# Side-chain changes in a minibinder against a TetR/AcrR family regulator

The target is a TetR/AcrR family transcriptional regulator C-terminal ligand-binding domain-containing protein from Alphaproteobacteria.

Target sequence: MGGSEARRPKAGRPPDRQAGRAVRQAALQLMREKGYAGVSIAAIAARAGVARQTLYNRWPTKADLVLDAVFEETGRNAPALPGGAPPEGQAGLEAFLLQVLGHLQQDGDPLRALIAAAQHDPVFRDALRARFVLPRERIVTDLLIRAQARGEIAAHRDPGLLSQLVHGIFWYRLLNGQELDAALAREIAAEIFGR

Starting minibinder sequence: SARNASNANIFYNLMVILRDSPDPDDQRAYRFAARMREKLLAGEIELDFDVSDASEDDFEDLVDEYGDDGDNEPVVDRLYFYARFFFI

The predicted pose of the binder on its target:
């Protein structure tokens, strides 16, 4: 039964898709009820009505499952990307920030909760860092490296540090309940690309 | 096309995320993303959906057709996870 098969079937197999949705929904429900520390793989499997083996085949750890569930739900609510190639440089950074800040302004509580859990659980902190924090940092760092190669950012500035400044500014506001609006996206991008 | 350029860029971002991971399945996903990007830029394929909105089934179909000979499930899981979380 279900999504524990070693080889995924081709599209349209209802038990595998249904089991995955049920597991993610159970994880979200339990996270809201008990917080990260109170959630267990056993509880998720029981709530979802699936065997534990179904979970292990797809999510090696509780952290992986919880991150997948929270970000899948959050991603469903994110604005659609416009078509075409995304802009580069300052405009590219602003476009990236408009998407991220817009989403967090509408629903920042899931990320606040994940950050809070990370402060008390070093294993979860490392998973959040590896699966979310560092990947997003790399995207911005890559954009800034490419802009610097085009001469749009002075050669002496460090793209990695600049990427951390970008993230630090909006995490600060997120964690302090401050506004994350389009003006902030423009202001951050302008500051990063300014002298 | 505009869709091809947009989809190629999503695969490029997946490559950036995955490039330095020591995980063997992440490296398989990296090579898959590189292959897809190359094919889209060359016009050898055209997808009728946006990768940023792709379902798990969409990635499964792509990995089945264009992936390596290994077990597809870990590669699909990596691609699906990261494609959905660029902007969170």
């Amino acid at each position: 039964m279900g999504g524990s098969e070693a080889r995924r079937p081709k599209a349209g197999r209802p038990p595998d898709r249904q089991a995955g949705r049920a597991v993610r929904q159970a994880a979200l429900q339990l996270m809201r009820e008990k917080g990260y520390a109170g959630v267990s793989i056993a509880a998720i499997a029981a709530r979802a009505g699936v065997a534990r083996q179904t979970l292990y085949n797809r999510w090696p750890t509780k952290a992986d499952l919880v991150l997948d569930a929270v970000f899948e739900e959050t991603g469903r609510n994110a604005p659609a990307l416009p078509g075409g190639a995304p802009p580069e440089g300052q405009a590219g950074l602003e476009a990236f920030l408009l998407q991220v800040l817009g989403h967090l302004q509408q629903d920042g509580d899931p990320l606040r909760a994940l950050i809070a859990a990370a402060q008390h659980d070093p294993v979860f902190r490392d998973a959040l860092r590896a699966r979310f924090v560092l990947p997003r940092e790399r995207i911005v760092t890559d954009l800034l490296i490419r802009a610097q190669a085009r001469g749009e950012i002075a050669a002496h500035r460090d793209p990695g540090l600049l990427s951390q400044l970008v993230h630090g500014i909006f995490w600060y506001r997120l964690l302090n309940g401050q506004e994350l609006d389009a003006a902030l996206a423009r202001e951050i991008a302008a500051e990063i690309f300014g002298r | 096309s505009a869709r091809n350029a947009s989809n190629a860029n999503i695969f490029y971002n997946l490559m950036v995320i995955l490039r330095d991971s020591p995980d063997p399945d992440d490296q398989r996903a990296y090579r898959f993303a590189a292959r897809m990007r190359e094919k889209l830029l060359a016009g050898e394929i055209e997808l009728d959906f946006d990768v940023s909105d792709a379902s798990e089934d969409d990635f499964e179909d792509l990995v089945d057709e264009y992936g390596d000979d290994g077990d597809n499930e870990p590669v699909v899981d990596r691609l699906y996870f990261y494609a959905r979380f660029f902007f969170i």

Every structure and every effect on binding described here is predicted by computation, and none has been measured.

## Trial 1: F86I

F86I, in the binder's fourth helix, outperforms the starting design in silico. The phenylalanine only grazes target R136, whereas the isoleucine version makes a backbone hydrogen bond to it. The binder also shifts on the target, bringing its I88 against target H103.

An isoleucine side chain cannot form hydrogen bonds, so its effect is probably indirect: a smaller hydrophobic group may let the main chain settle closer. The variant becomes the working design.

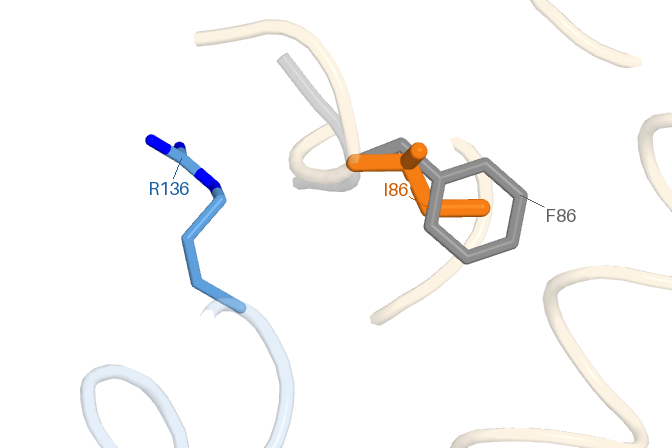
F86I beside target R136, with the old side chain in gray, the new one in orange and the target in blue. These views use one predicted model apiece and draw its polar contacts as dashes; the text follows the consensus of the predictions, so the two can differ.

## Trial 2: F85E

With F85E, one position earlier in that helix, the modelled interface deteriorates. The phenylalanine rests against target F132 and P135 and makes a backbone hydrogen bond to target R136. Glutamate keeps the bond and the F132 contact but loses P135, and binder Y12 loses its hydrogen bond to target R146. A charged group is probably costly to bury against this nonpolar patch. The working design keeps F85.

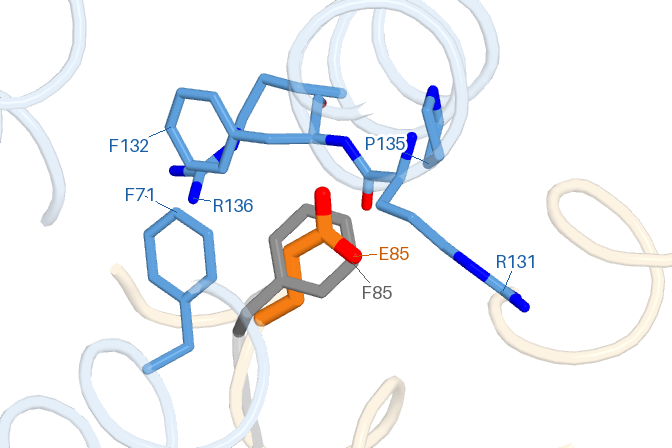
F85E with target F71, R131, F132, P135 and R136.

## Trial 3: D53K

The calculation favors D53K, in the loop before the binder's third helix. Aspartate has no lasting contact with the target, while lysine hydrogen-bonds to the backbone of target R76 and A78. Elsewhere, target I139 trades its contact with binder V16 for one with binder I86.

Lysine is longer and, unlike aspartate, can donate hydrogen bonds to main-chain carbonyls, which plausibly explains the gain. D53K joins F86I in the working design.

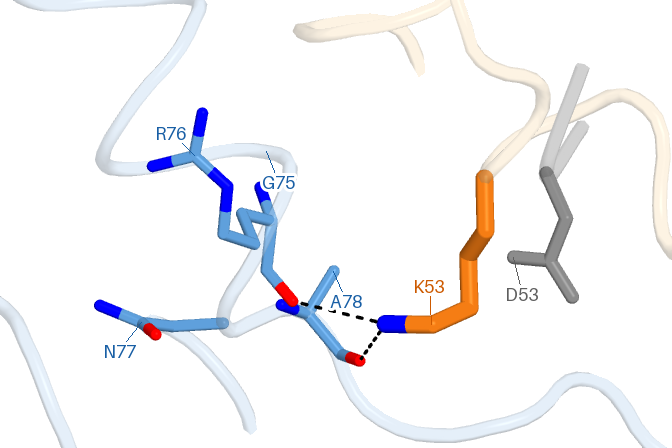
D53K beside target G75, R76, N77 and A78.

## Trial 4: Y80A

Y80A, in the fourth helix, performs about as well as the working design in silico. The tyrosine lies against target E72 and hydrogen-bonds to it, while alanine has no steady partner. A salt bridge appears between binder D64 and target K10. Either it offsets the loss, or the tyrosine contributes less than its contacts suggest. The change is not carried forward.

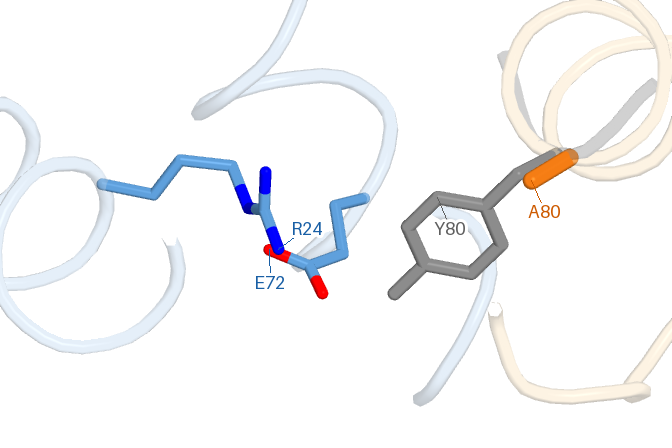
Y80A with target R24 and E72.

## Trial 5: N9H

In the binder's first helix, N9H is neither favored nor disfavored by the calculation. Asparagine and histidine both sit against P86 in a target loop. The ring finds no additional partner, which fits the unchanged outcome, and N9 stays.

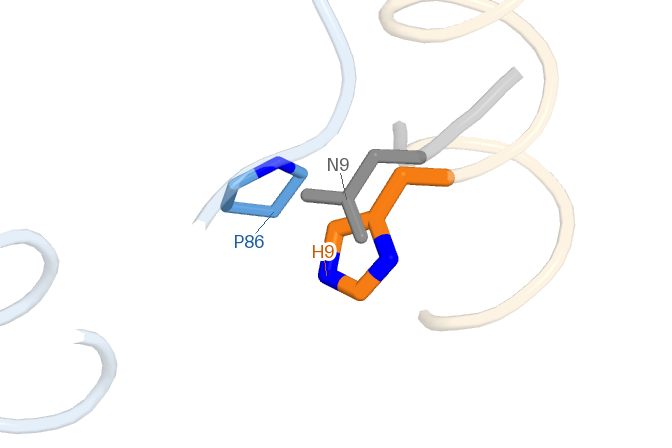
N9H next to target P86.

## Trial 6: F87Y

F87Y, in the binder's C-terminal tail, leaves the modelled interface about as good as before. Both rings nestle against target L81, F96 and Q99. Tyrosine's hydroxyl makes no hydrogen bond to the target, so it appears to be tolerated without adding anything. The working design retains F87.

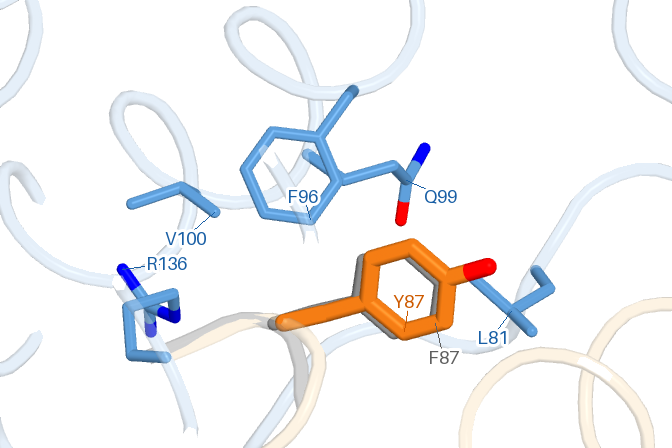
F87Y among target L81, F96, Q99, V100 and R136.

## Trial 7: V76E

V76E, in the fourth helix, underperforms the working design in silico. Valine only brushes target R17. Glutamate forms a salt bridge with target R13, and binder E60 gains one with the same arginine. However, binder E56 loses its salt bridge to target R17, and binder I86 comes away from target I139.

The new charge pairs seem to be worth less than the contacts they displace, so a salt bridge has to be judged along with its effects elsewhere. V76 is kept.

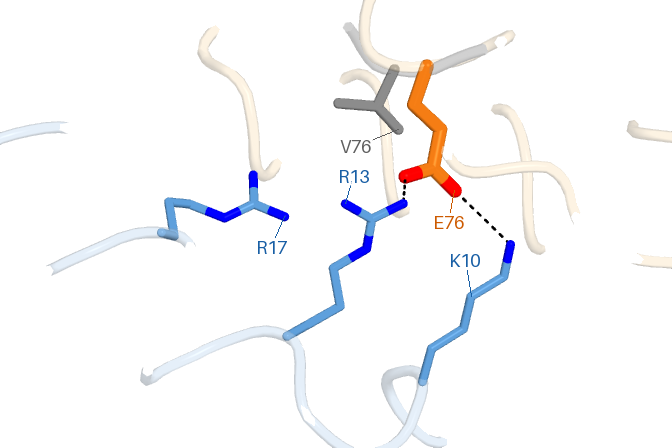
V76E with target K10, R13 and R17.

## Trial 8: R84N

The calculation is largely indifferent to R84N, also in the fourth helix. Arginine forms a salt bridge with target D68 and leans on target F71 and E72, but it lies near the positive charge of target R24. Asparagine gives up both the attraction and the repulsion, and touches target F71, E72 and G75. Binder E73 also ceases to be close to the like-charged target D16. These gains and losses may cancel, and R84 remains.

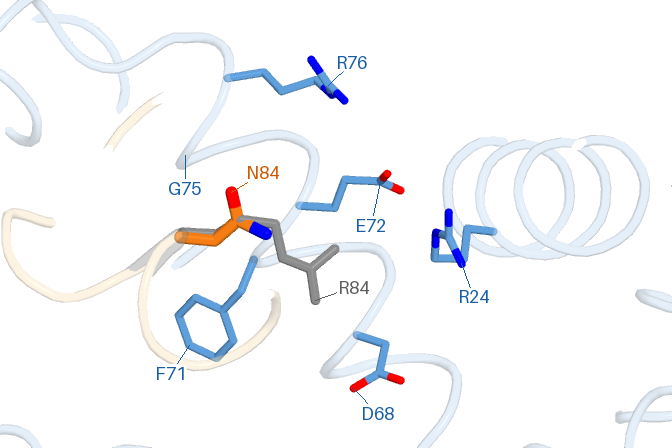
R84N with target R24, D68, F71, E72, G75 and R76.

## Trial 9: Y12Q

Y12Q, in the first helix, is disfavored by the calculation. Tyrosine lies against target D142 and hydrogen-bonds to both it and target R146. Glutamine keeps only a glancing contact with D142. Although its amide can also donate and accept hydrogen bonds, it probably lacks the reach and rigidity with which the ring positions the hydroxyl. The working design keeps Y12.

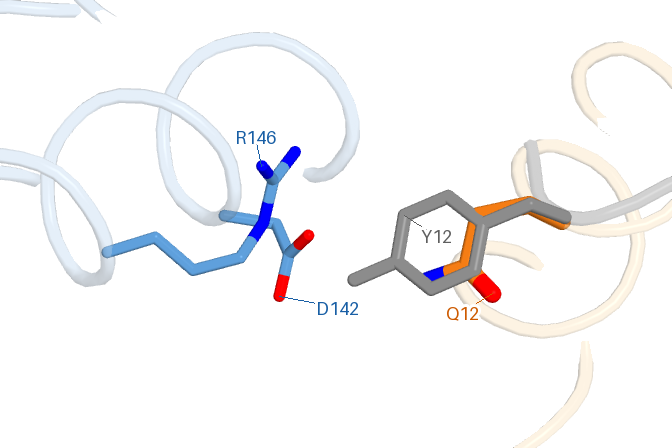
Y12Q beside target D142 and R146.

## Trial 10: F85M

With F85M, in the fourth helix, the modelled interface improves. Methionine preserves the phenylalanine's contacts with target F71, F132 and P135 and its backbone hydrogen bond to target R136, and now also presses against R136. Nearby, binder F87 gains a backbone hydrogen bond to target H103, and binder I88 meets target F132. Farther away, binder D57 loses a salt bridge to target R13, and the like charges of binder E73 and target D16 separate.

Glutamate and methionine are both unbranched and flexible, yet they fare oppositely here. The site therefore seems to prefer a side chain that is nonpolar as well as adaptable. F85M enters the working design.

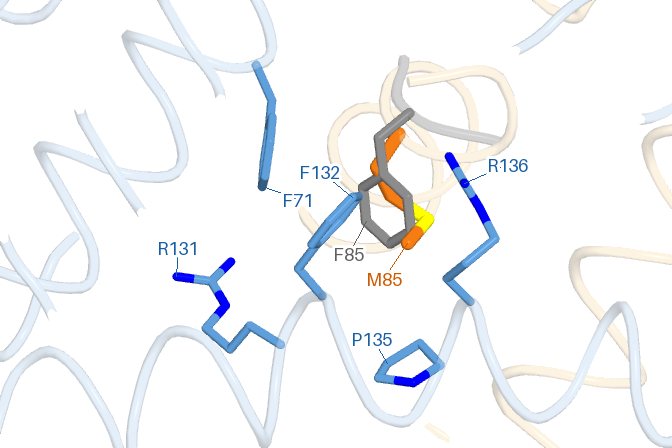
F85M with target F71, R131, F132, P135 and R136.

## Trial 11: D69P

D69P, in the loop between the third and fourth helices, comes out level with the working design in silico. Aspartate just skims target K10, and proline has no persistent contact. Target R17 switches its salt bridge from binder D57 to binder D77. This peripheral position appears to contribute little, and the change is set aside.

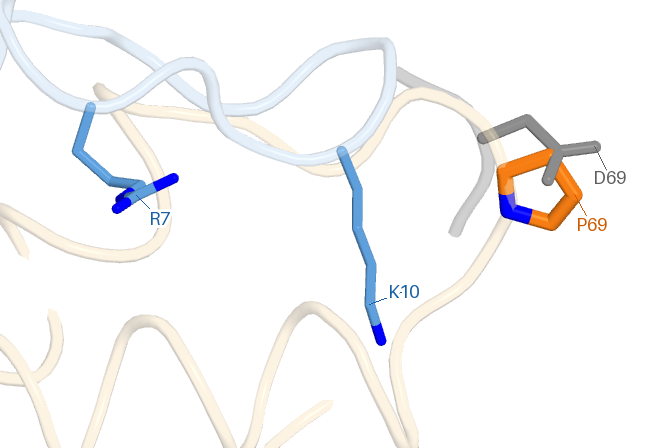
D69P with target R7 and K10.

## Trial 12: D71Y

In the same binder loop, D71Y makes no appreciable difference to the calculation. Aspartate sits against target G12, whereas tyrosine only grazes target R13, so the larger side chain finds little to hold on to. The salt bridge from binder D57 to target R17 also disappears, at no evident net cost. D71 stays.

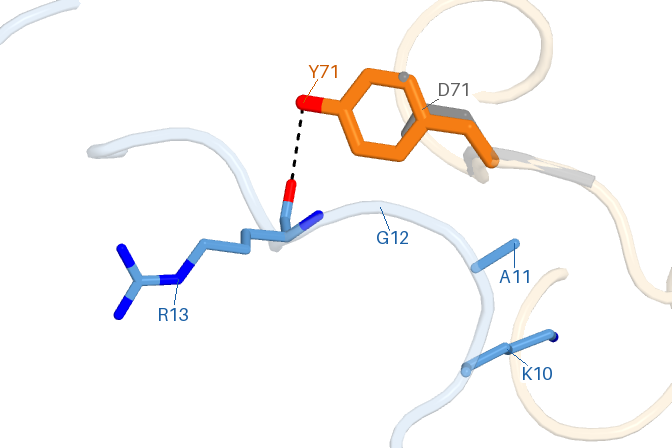
D71Y alongside target K10, A11, G12 and R13.

## Trial 13: D57F

D57F, in the third helix, underperforms the working design in silico by a wide margin. Aspartate rests against target R17 and forms a salt bridge with it, while phenylalanine holds no stable contact. The binder's N-terminal end suffers too: A2 loses its main-chain hydrogen bond with target G84, and binder A5 and S6 part from target G84 and G83, respectively.

A bulky nonpolar ring is probably a poor match for this arginine-rich region. Yet the same salt bridge vanishes without net penalty in trials 11 and 12, so its loss alone is unlikely to explain the drop. The distant losses suggest a wider disturbance whose cause the contacts do not reveal. D57 is retained.

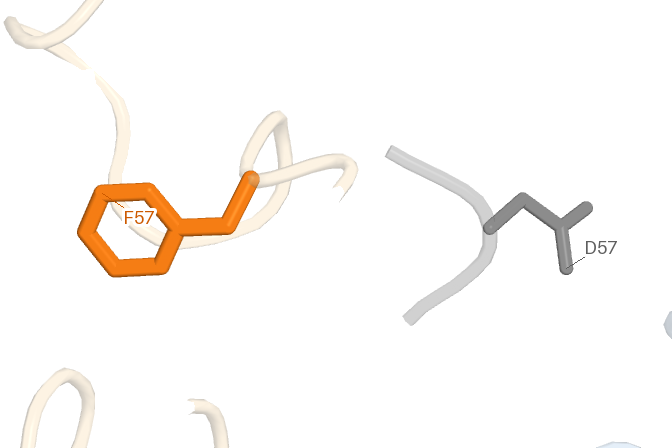
D57F with the old binder laid onto the new pose and no target residue near enough to be drawn.

## Trial 14: N72D

With N72D, at the start of the fourth helix, the modelled interface neither improves nor deteriorates. Asparagine touches target K10 and hydrogen-bonds to it. Aspartate makes a salt bridge there instead, while binder R84 loses contact with target G75. Exchanging one polar link to a loop lysine for another seems an even trade, and N72 is kept.

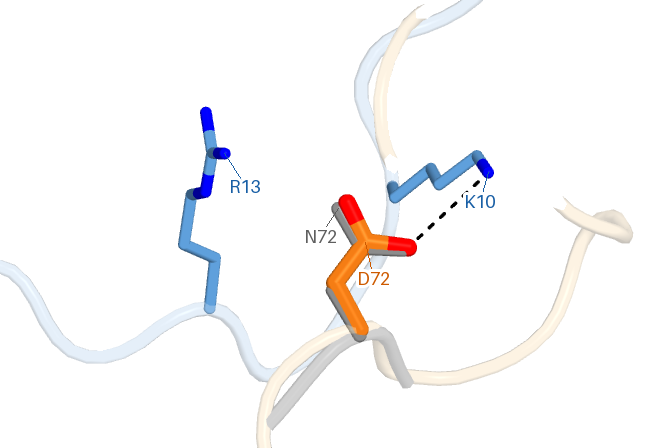
N72D with target K10 and R13.

## Trial 15: S52W

S52W, in the loop before the third helix, roughly matches the working design in silico. Serine scarcely reaches target L81, while tryptophan spreads across target A78, P79, A80 and L81. Other contacts give way: binder S6 leaves target G83, binder I10 leaves target L81, and binder K53 loses its hydrogen bond to the backbone of target R76.

The large ring appears to compete for a target loop that the binder already holds. The change is not adopted.

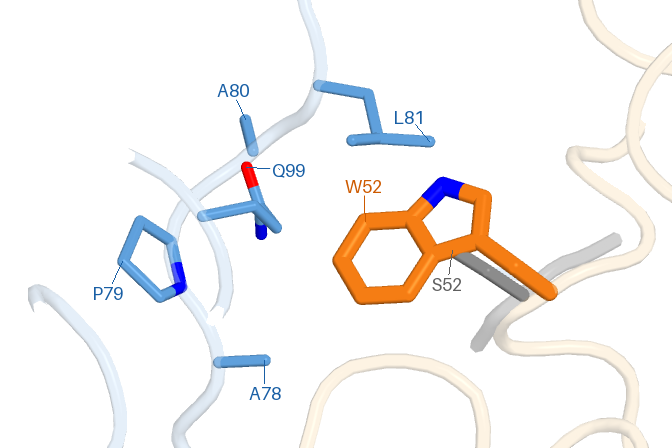
S52W with target A78, P79, A80, L81 and Q99.

## Trial 16: I86F

The calculation disfavors I86F, which restores the starting residue in the fourth helix. Isoleucine makes a backbone hydrogen bond to target R136 and fits against target I139, whereas phenylalanine only brushes target V100, R136 and I139. Binder F87 loses contact with target F96, and the salt bridges from binder E60 to target R17 and from binder D77 to target R58 disappear.

In return, binder S6 hydrogen-bonds to the backbone of target P82, binder V16 meets target I139 and binder S52 meets target L81, but these gains apparently fall short. The result agrees with trial 1, now with D53K and F85M present, and I86 stays.

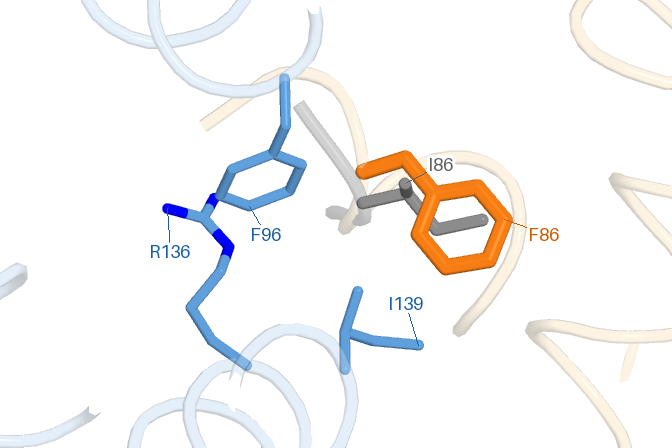
I86F with target F96, R136 and I139.

## The design with D53K, F85M and F86I

The best design of the series carries D53K, F85M and F86I. It far outperforms the starting design in silico, and its interface is predicted with confidence.

Final sequence: SARNASNANIFYNLMVILRDSPDPDDQRAYRFAARMREKLLAGEIELDFDVSKASEDDFEDLVDEYGDDGDNEPVVDRLYFYARMIFI

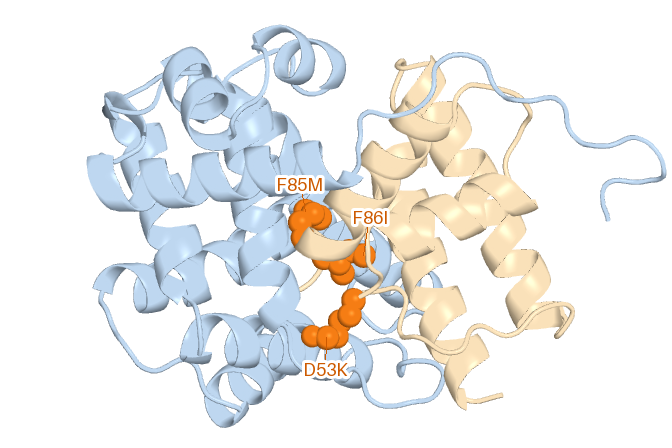
The whole final complex, with the target in pale blue, the binder in pale orange and the side chains changed by D53K, F85M and F86I as orange spheres.

## What this target wants from a binder

The predictions favor a hydrophobic center built from the binder's fourth helix and tail. Binder F81, M85, I86, F87 and I88 together cover target F71, L81, F96, F132, P135 and I139, with backbone hydrogen bonds to target R136 and H103. Fit seems to count for more than bulk: methionine is preferred to phenylalanine at binder position 85 and isoleucine to phenylalanine at 86, while 87 accepts phenylalanine or tyrosine.

Around this center, the calculation favors polar side chains with enough reach, namely tyrosine at binder position 12 for target D142 and R146, and lysine at 53 for the backbone of target R76 and A78. Acidic binder residues E56, D57, E60 and D77 pair with the basic patch of target R17, R24 and R58.

The predictions argue most strongly against phenylalanine at binder position 57, and also against glutamate at 76 or 85, glutamine at 12 and phenylalanine at 86. Binder positions 9, 52, 69, 71, 72, 80 and 84 each tolerate the one substitution tried, without gain. An added salt bridge or a larger ring brings no predicted benefit in the trials where it displaces contacts that the binder already makes.